Student: The target is a type II toxin-antitoxin system RelE/ParE family toxin from Chryseobacterium.

Target sequence: MQERQAVVISEDVLDYLAELSYVLFKNGYFDYFENALNYVDDIYNDIFRYIYIAKRIKVHAKHRDFGDFYFVIKTNRRTAWHIYFIEKDKIYYITKILNNHLETARFLNM

Starting nanobody: QVQLQESGGGLVQAGGSLRLSCAASGTSFRPRDVGWYRQAPGKERELVASIYVAGRTEYADSVKGRFTISRDNAKNTVYLQMNSLKPEDTAVYYCAVEEYSGDYPFEPTYYWGQGTQVTVSS

Predicted complex (target, then binder):
Amino acid sequence: MQERQAVVISEDVLDYLAELSYVLFKNGYFDYFENALNYVDDIYNDIFRYIYIAKRIKVHAKHRDFGDFYFVIKTNRRTAWHIYFIEKDKIYYITKILNNHLETARFLNM
Amino acid sequence: QVQLQESGGGLVQAGGSLRLSCAASGTSFRPRDVGWYRQAPGKERELVASIYVAGRTEYADSVKGRFTISRDNAKNTVYLQMNSLKPEDTAVYYCAVEEYSGDYPFEPTYYWGQGTQVTVSS
């Protein structure tokens, strides 16, 4: 029996990622909207790759509304995306995404 | 806690090659993001190359095309292949990892190796 746990991304995280590409382009981080889309698509695809191989980190009790665990996706040496999840009934649920700096990330991190 | 050990440094003639190794030991054999840094006398430590868990790599402009970073997950070891070496590449080379904790999710602890000397003579 071959089972790889299914991954379900919450609607809140999907909405965040969809908005992120627009915000990054509008604020001038990318000259072309397609480049912002590709950046966000890479993060999205990396969630499905990292969750099986990356070190999972237990979330501190004061942040448990984010999820039970997280892992980190670095897109470059300065940017680290924190991907929060819970595991229930052999399914990973992606519950929150935060990054480690900048006004754009803090703005989206409501 | 992870511990890092660099090896493979030495004295080499300009135009030569060296291969550095960064072996990680500690609690887990899971892949980590690893960076190679170097520090020449009187200069600030600078990033040379990075390899991320997904396999993406990043290089300083000064070494693009000459240096290659790679990973062997079975050995928990990261390599830096340095070709076409120049006297300007003379430095102590360090590997480093970032470790995150649940207590301070946005403030990683950096763990550094002890460094390995690379000297490129004219």
């Amino acid at each position: 029996m071959q089972e790889r746990q299914a991954v379900v991304i919450s609607e809140d995280v999907l909405d965040y990622l969809a908005e992120l590409s627009y915000v990054l382009f509008k604020n001038g981080y990318f000259d072309y909207f397609e480049n912002a889309l590709n950046y966000v698509d890479d993060i999205y695809n990396d969630i499905f790759r990292y969750i099986y191989i990356a070190k999972r980190i237990k979330v501190h009790a004061k942040h448990r509304d984010f999820g039970d665990f997280y892992f980190v996706i670095k897109t470059n040496r300065r940017t680290a995306w924190h991907i929060y999840f819970i595991e229930k009934d052999k399914i990973y649920y992606i519950t929150k995404i935060l990054n480690n700096h900048l006004e754009t990330a803090r703005f989206l991190n409501m | 806690q992870v511990q890092l050990q660099e090896s493979g440094g030495g004295l080499v003639q300009a135009g030569g090659s060296l291969r550095l190794s960064c072996a990680a030991s500690g609690t887990s054999f899971r892949p980590r993001d690893v960076g190679w840094y170097r520090q020449a006398p009187g200069k600030e430590r600078e990033l040379v190359a990075s390899i991320y868990v997904a396999g993406r790599t990043e290089y300083a402009d000064s070494v693009k095309g000459r240096f290659t970073i790679s990973r062997d997950n079975a050995k928990n070891t990261v390599y830096l292949q340095m070709n076409s070496l120049k006297p300007e590449d003379t430095a102590v080379y360090y590997c480093a990892v970032e470790e995150y904790s649940g207590d301070y999710p946005f403030e990683p602890t950096y763990y550094w190796g002890q460094g390995t000397q690379v000297t490129v003579s004219s």

Tutor: Every structure and binding outcome here is a prediction from a modelled interface, not a measurement.

Student: Numbering sequentially along each chain, the first round changes proline 31 to alanine and arginine 32 to tyrosine in the nanobody's CDR1. Pro31 grazes the target's Ile53, and Arg32 lies near its Lys55. What is the expected affinity change?

Tutor: An increase, so this becomes the parent. Ala31 brushes the target's Ile53, Ala54 and Lys55, and Tyr32 brushes Lys55. Removing a positive charge beside that lysine may relieve repulsion, but neither substitution can be credited alone.

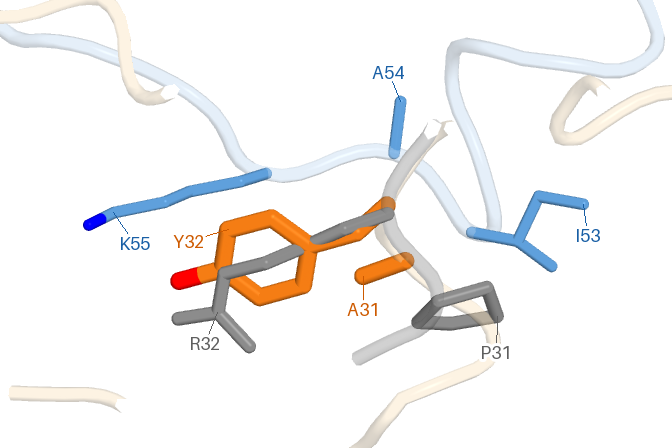
Proline 31 to alanine and arginine 32 to tyrosine near target Ile53, Ala54 and Lys55, with old side chains gray, new ones orange and target residues blue. In every panel, a dashed line is a polar contact in that particular model; the text counts only contacts that most of the models share.

Student: In CDR3, Tyr100 rests against the target's Ile57, Tyr70 and Val72. How does tyrosine 100 to isoleucine look for binding?

Tutor: Very poor; predicted binding falls far below the parent's, and no reliable pose emerges. Isoleucine is hydrophobic too, but probably cannot cover this patch as a broad ring does.

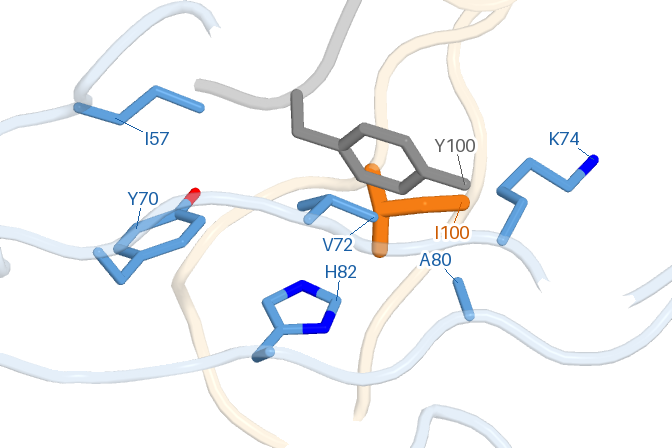
Tyrosine 100 to isoleucine, with target Ile57, Tyr70 and Val72.

Student: Rate arginine 30 to phenylalanine together with tyrosine 100 to serine: helps, hurts, or neutral? Arg30 leans on the target's Ile53, and Tyr100 on the same patch as before.

Tutor: The pair is predicted to hurt badly, again leaving the pose uncertain. Shrinking Tyr100 to a small polar residue could be enough to explain it, so we cannot judge Phe30 separately.

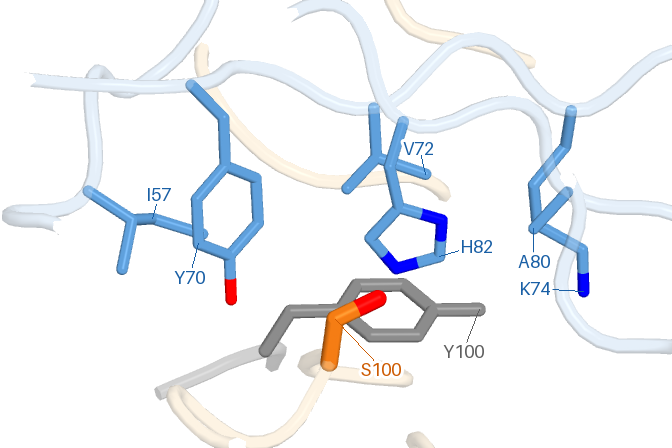
Tyrosine 100 to serine, with target Ile57, Tyr70 and Val72.

Student: Tyr104, also in CDR3, has no lasting contact with the target. What affinity change is expected from tyrosine 104 to isoleucine?

Tutor: None to speak of, and the parent stays. Ile104 makes no consistent contact either, which suggests the interface does not need a ring here.

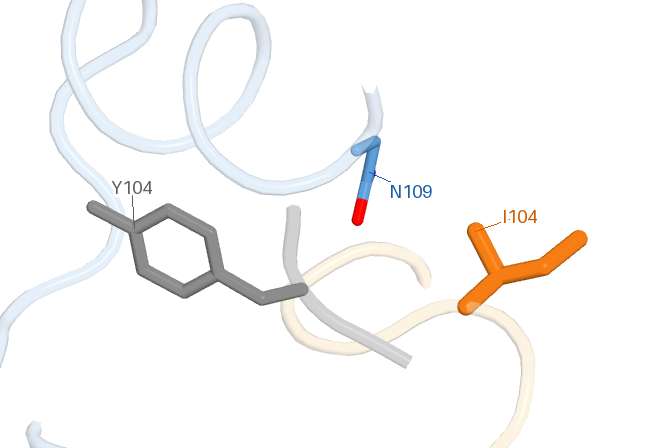
Tyrosine 104 to isoleucine near target Asn109, with the old binder overlaid on the new pose.

Student: The nanobody's Ala54, in CDR2, touches the target's Tyr50. How does alanine 54 to leucine look?

Tutor: Promising: predicted binding improves, and this is the new parent. Leu54 keeps Tyr50 and also reaches Asp46 and Arg49 on the same target helix. The longer side chain probably buries surface that alanine leaves open, since even charged residues offer carbon stems to pack against.

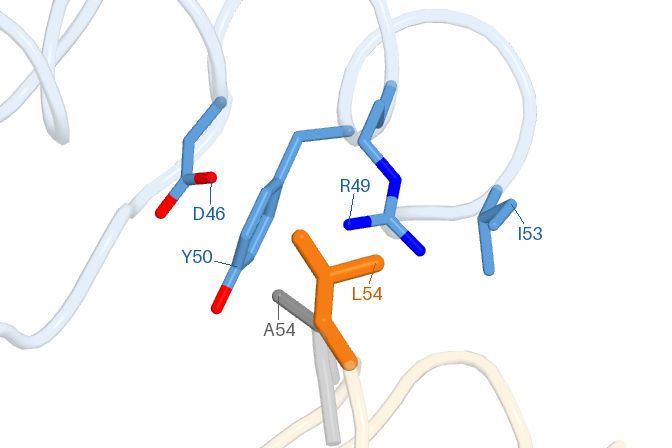
Alanine 54 to leucine, with target Asp46, Arg49 and Tyr50.

Student: Next door, Val53 sits against the target's Tyr50 and Ile53. Does valine 53 to isoleucine help, hurt, or do neither?

Tutor: It is neutral in the prediction, so valine stays. The isoleucine adds contact with the target's Ala54, while the nanobody's Ala31 loses its packing against the target's Ala54 and Lys55. The gain and loss may cancel.

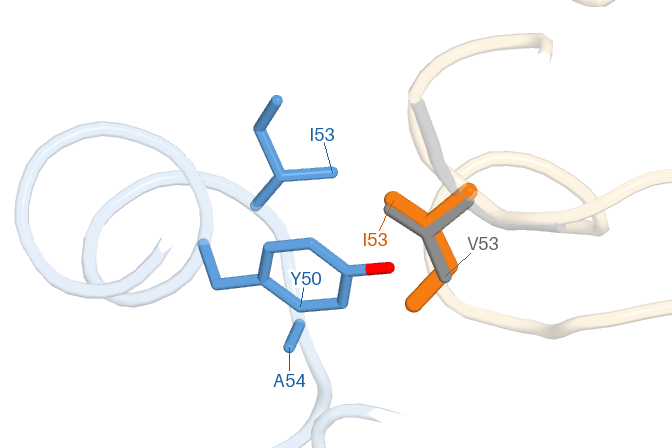
Valine 53 to isoleucine, with target Tyr50, Ile53 and Ala54.

Student: Ser101 in CDR3 hydrogen-bonds through its backbone to the target's Tyr70. What is the expected affinity change for serine 101 to aspartate?

Tutor: Essentially none, so it is not carried forward. Asp101 makes the same bond. A backbone interaction can survive a change of side chain, which likely explains the tolerance.

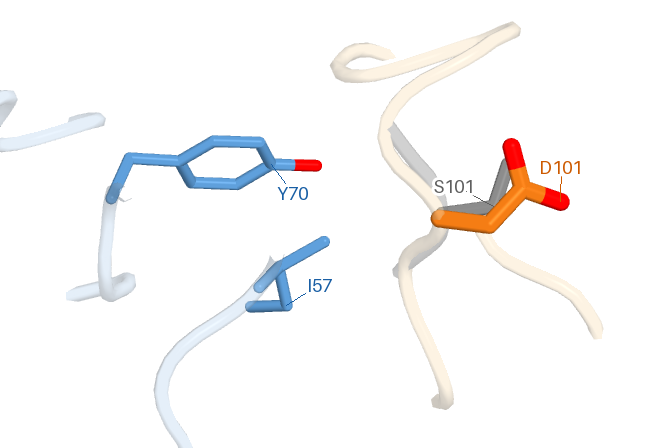
Serine 101 to aspartate, with target Ile57 and Tyr70.

Student: Tyr52 in CDR2 lies against the target's Lys74 and Asn76 and hydrogen-bonds to the backbone of its Arg77. How does tyrosine 52 to phenylalanine look?

Tutor: Poor; modelled binding deteriorates. Phe52 keeps the packing but lacks the bond to Arg77, and the nanobody's Glu98 stops packing against Lys74. Only a hydroxyl has been removed, so that group appears to matter.

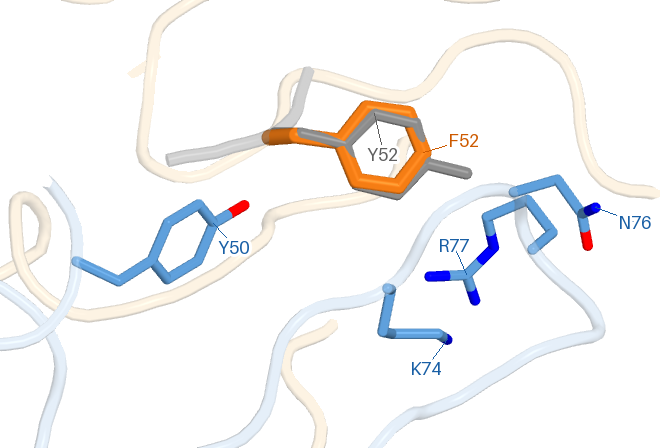
Tyrosine 52 to phenylalanine, with target Lys74, Asn76 and Arg77.

Student: Starting again from Tyr52 and those contacts, how would you rate tyrosine 52 to leucine?

Tutor: It hurts predicted binding severely. Leu52 only skims the target's Tyr50 and Lys74. Elsewhere, the nanobody's Arg56, Glu58 and Ser101 lose contacts with the target's Thr75, Asn76 and Tyr70, respectively. The drop is larger than with phenylalanine, suggesting that the ring matters as well as the hydroxyl.

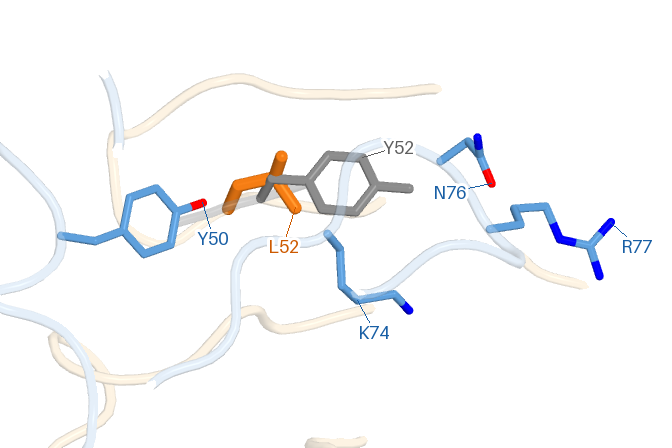
Tyrosine 52 to leucine, with target Tyr50, Lys74, Asn76 and Arg77.

Student: Tyr52 has the target's positively charged Lys74 and Arg77 beside it. What change is expected from tyrosine 52 to glutamate?

Tutor: A large decrease in affinity. Glu52 pairs with neither, and hydrogen-bonds to the target's Tyr50 instead. The nanobody's Arg56 gains a salt bridge to the target's Asp46, but approaches the like-charged Arg49 and loses its bond to the Lys74 backbone. These polar contacts seem a poor substitute for the ring's fit.

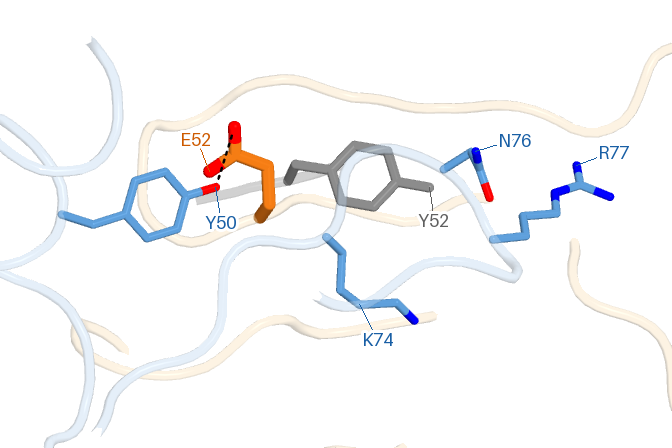
Tyrosine 52 to glutamate, with target Tyr50, Lys74, Asn76 and Arg77.

Student: Back at Tyr100, on the target's Ile57, Tyr70 and Val72, how does tyrosine 100 to methionine look?

Tutor: Very poor, with much weaker predicted binding. Met100 touches the target's Val72 and His82 and bonds through its backbone to Tyr70, but no longer packs against Ile57 or Tyr70. A flexible hydrophobic chain apparently cannot replace a flat ring.

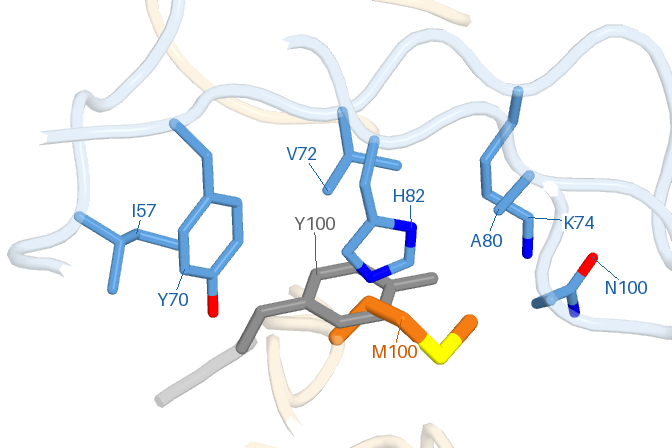
Tyrosine 100 to methionine, with target Ile57, Tyr70, Val72 and His82.

Student: On that same patch, does tyrosine 100 to glutamate help, hurt, or make no difference?

Tutor: It hurts greatly in the prediction. Of the original packing partners, Glu100 keeps only Val72. It loses the ring's coverage and puts a charge on a largely nonpolar surface, where shedding water is probably costly.

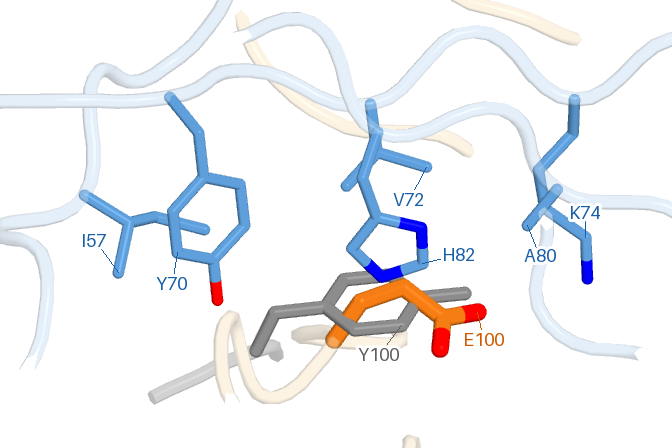
Tyrosine 100 to glutamate, with target Ile57, Tyr70 and Val72.

Student: The parent's Leu54 spans the target's Asp46, Arg49 and Tyr50. What is the expected affinity change for leucine 54 to valine?

Tutor: A decrease. Val54 keeps Arg49 and Tyr50 and adds a backbone hydrogen bond to Arg49, but misses Asp46. The nanobody's Tyr52 and Arg56 also lose their bonds to the backbone of the target's Arg77 and Thr75. A shorter residue, branched close to the main chain, may seat CDR2 differently.

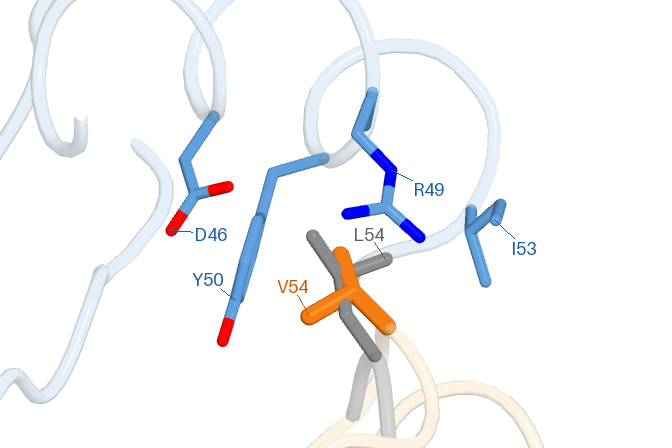
Leucine 54 to valine, with target Asp46, Arg49 and Tyr50.

Student: How does valine 53 to threonine look, given that Val53 rests on the target's Tyr50 and Ile53?

Tutor: Unfavorable; computed binding weakens. Thr53 touches the same residues, so its contacts alone do not explain the loss. It has nearly valine's shape with a hydroxyl replacing a methyl, and that polar group is probably ill suited to hydrophobic neighbors.

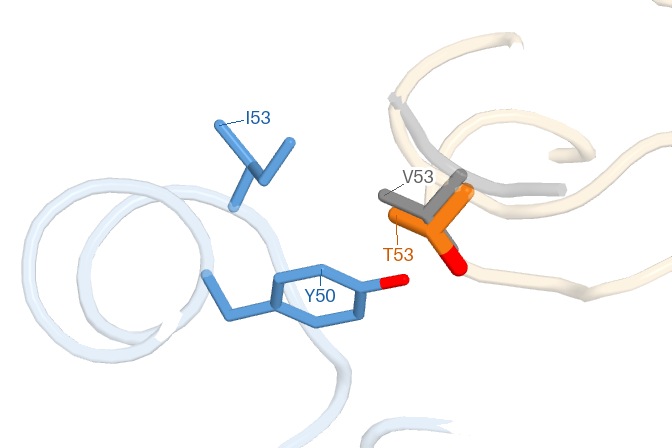
Valine 53 to threonine, with target Tyr50 and Ile53.

Student: In CDR1, Ala31 now nestles against the target's Ala54 and Lys55. Rate alanine 31 to aspartate.

Tutor: It is predicted to hurt. Asp31 makes only glancing contact with the target's Ile53 and Lys55, with no salt bridge, and the nanobody's Arg30 comes off Ile53. This spot seems to suit a small nonpolar group better than a charge, despite the nearby lysine.

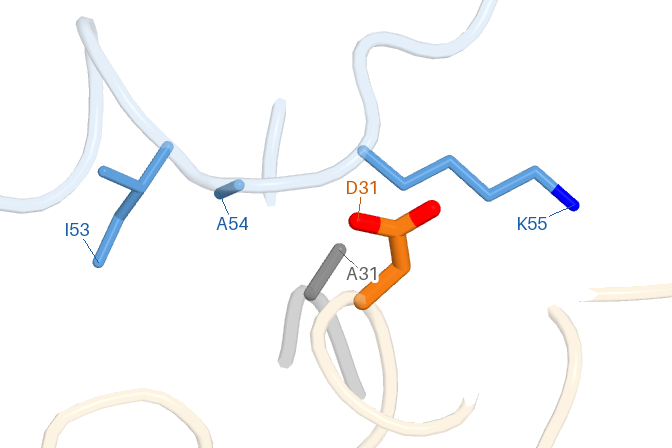
Alanine 31 to aspartate, with target Ile53, Ala54 and Lys55.

Student: What affinity change is expected if tyrosine 100 to arginine places a long side chain where the ring meets the target's Ile57, Tyr70 and Val72?

Tutor: A steep decrease, with no dependable pose from which to read contacts. Arginine has length and a flat tip, but it is flexible and charged. Like the other replacements, it probably fails to supply the broad aromatic face this patch favors.

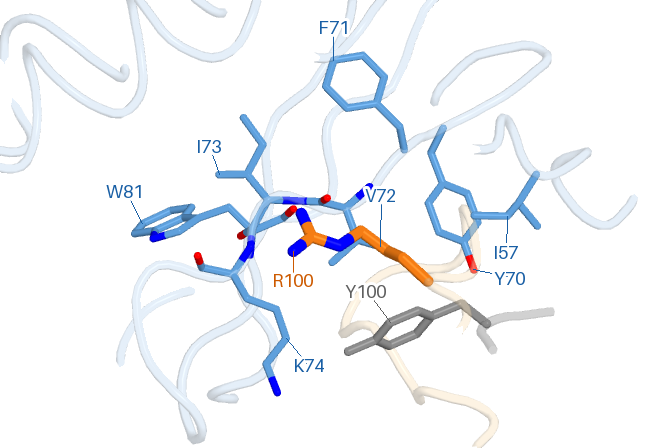
Tyrosine 100 to arginine, overlaid on the earlier design's pose, with target Ile57, Tyr70, Val72 and Lys74.

Student: Tyr104 still makes no consistent contact with the target. How does tyrosine 104 to arginine look?

Tutor: Promising: modelled binding improves, making this the parent. Arg104 has no stable target contact either, while the nanobody's Glu98 loses its packing on the target's Lys74 and Asp103 loses its hydrogen bond to the target's His60. The contacts do not explain the gain; an effect on CDR3's shape or charge is only a guess.

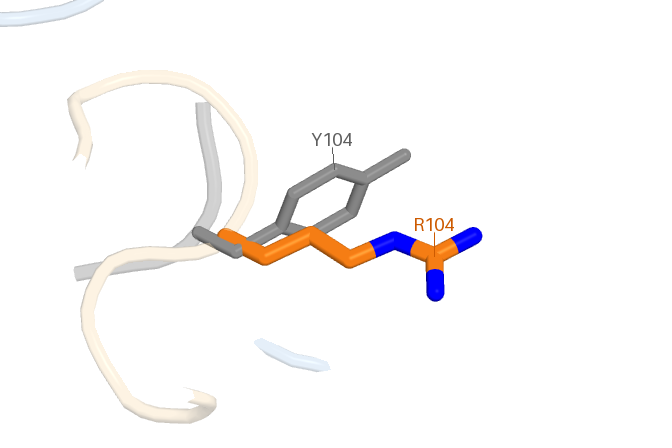
Tyrosine 104 to arginine, with no target residue close enough to be drawn.

Student: In this parent, Val53 still meets the target's Tyr50 and Ile53. Is valine 53 to isoleucine helpful, harmful or neutral now?

Tutor: Neutral again in the prediction, so valine remains. The isoleucine reaches the target's Ala54, and the nanobody's Phe106 picks up the target's Asn99. The site seems to accept either hydrophobic residue without rewarding the extra carbon.

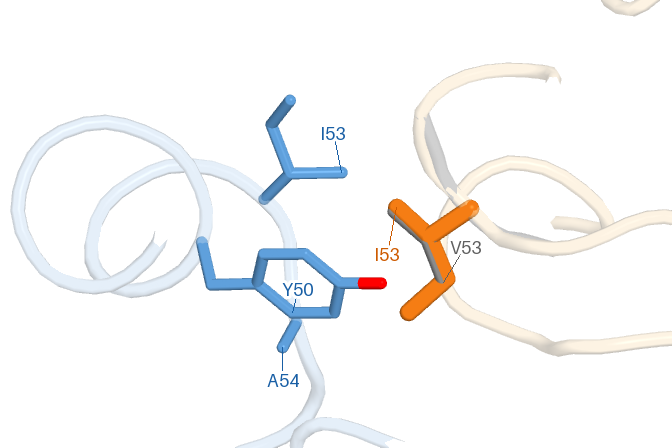
Valine 53 to isoleucine, with target Tyr50, Ile53 and Ala54.

Student: This round pairs leucine 54 to isoleucine with glutamate 107 to histidine. Leu54 covers the target's Asp46, Arg49 and Tyr50, while Glu107 in CDR3 grazes its Asn109. What is the expected affinity change?

Tutor: A large decrease. Ile54 keeps Arg49 and Tyr50 but misses Asp46, and His107 makes no lasting contact. The nanobody's Tyr52 and Arg56 lose the same bonds as with Val54. That echo suggests branching near the backbone is unwelcome at position 54, though His107 may share the blame.

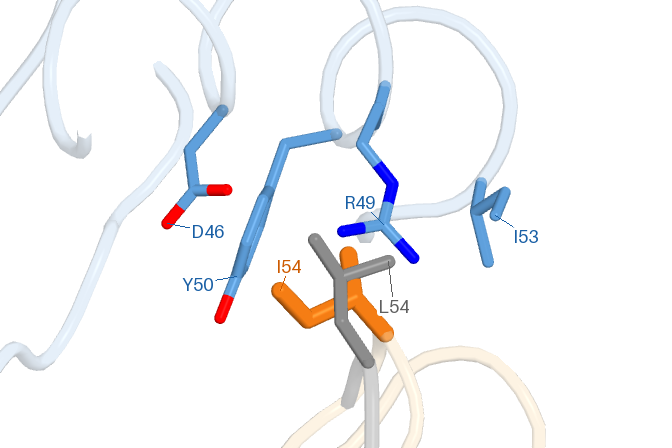
Leucine 54 to isoleucine, with target Asp46, Arg49 and Tyr50.

Student: Which design is best overall?

Tutor: The one carrying proline 31 to alanine, arginine 32 to tyrosine, alanine 54 to leucine and tyrosine 104 to arginine. It is predicted to bind far better than the starting nanobody, with a confidently modelled interface.

Final sequence: QVQLQESGGGLVQAGGSLRLSCAASGTSFRAYDVGWYRQAPGKERELVASIYVLGRTEYADSVKGRFTISRDNAKNTVYLQMNSLKPEDTAVYYCAVEEYSGDRPFEPTYYWGQGTQVTVSS

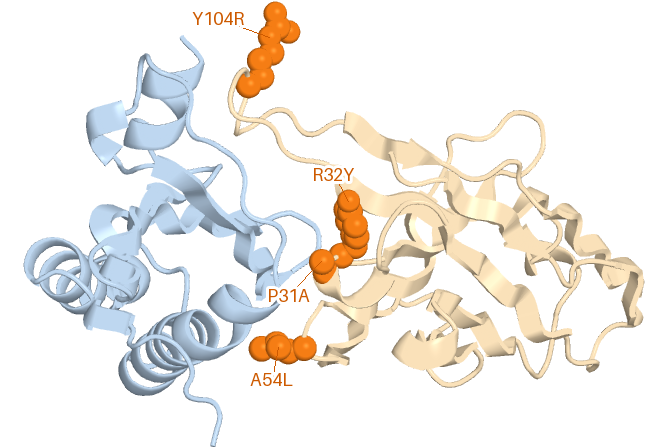
The final complex, with the target pale blue, the binder pale orange and side chains that differ from the start as orange spheres.

Student: What does this target want from a binder?

Tutor: The predictions favor two tyrosine anchors. Tyr100 covers the target's Ile57, Tyr70, Val72 and His82, while Tyr52 packs against Lys74 and Asn76 and bonds to the Arg77 backbone. Against the target helix bearing Tyr50, they favor leucine at binder position 54 and valine or isoleucine at 53. In CDR1 they favor Ala31 with Tyr32, chosen as a pair. Position 101 accepts serine or aspartate, and arginine is preferred at 104 for unclear reasons.

The nanobody's Glu98 and Glu99 form salt bridges with the target's Lys74 and Lys55, and Phe106 rests among the target's His82, Leu98 and Leu108, though none of these binder positions is varied here.

The predictions argue against replacing either anchor, putting a polar side chain at 53 or a negative charge at 31, and shortening Leu54 or branching it near the backbone.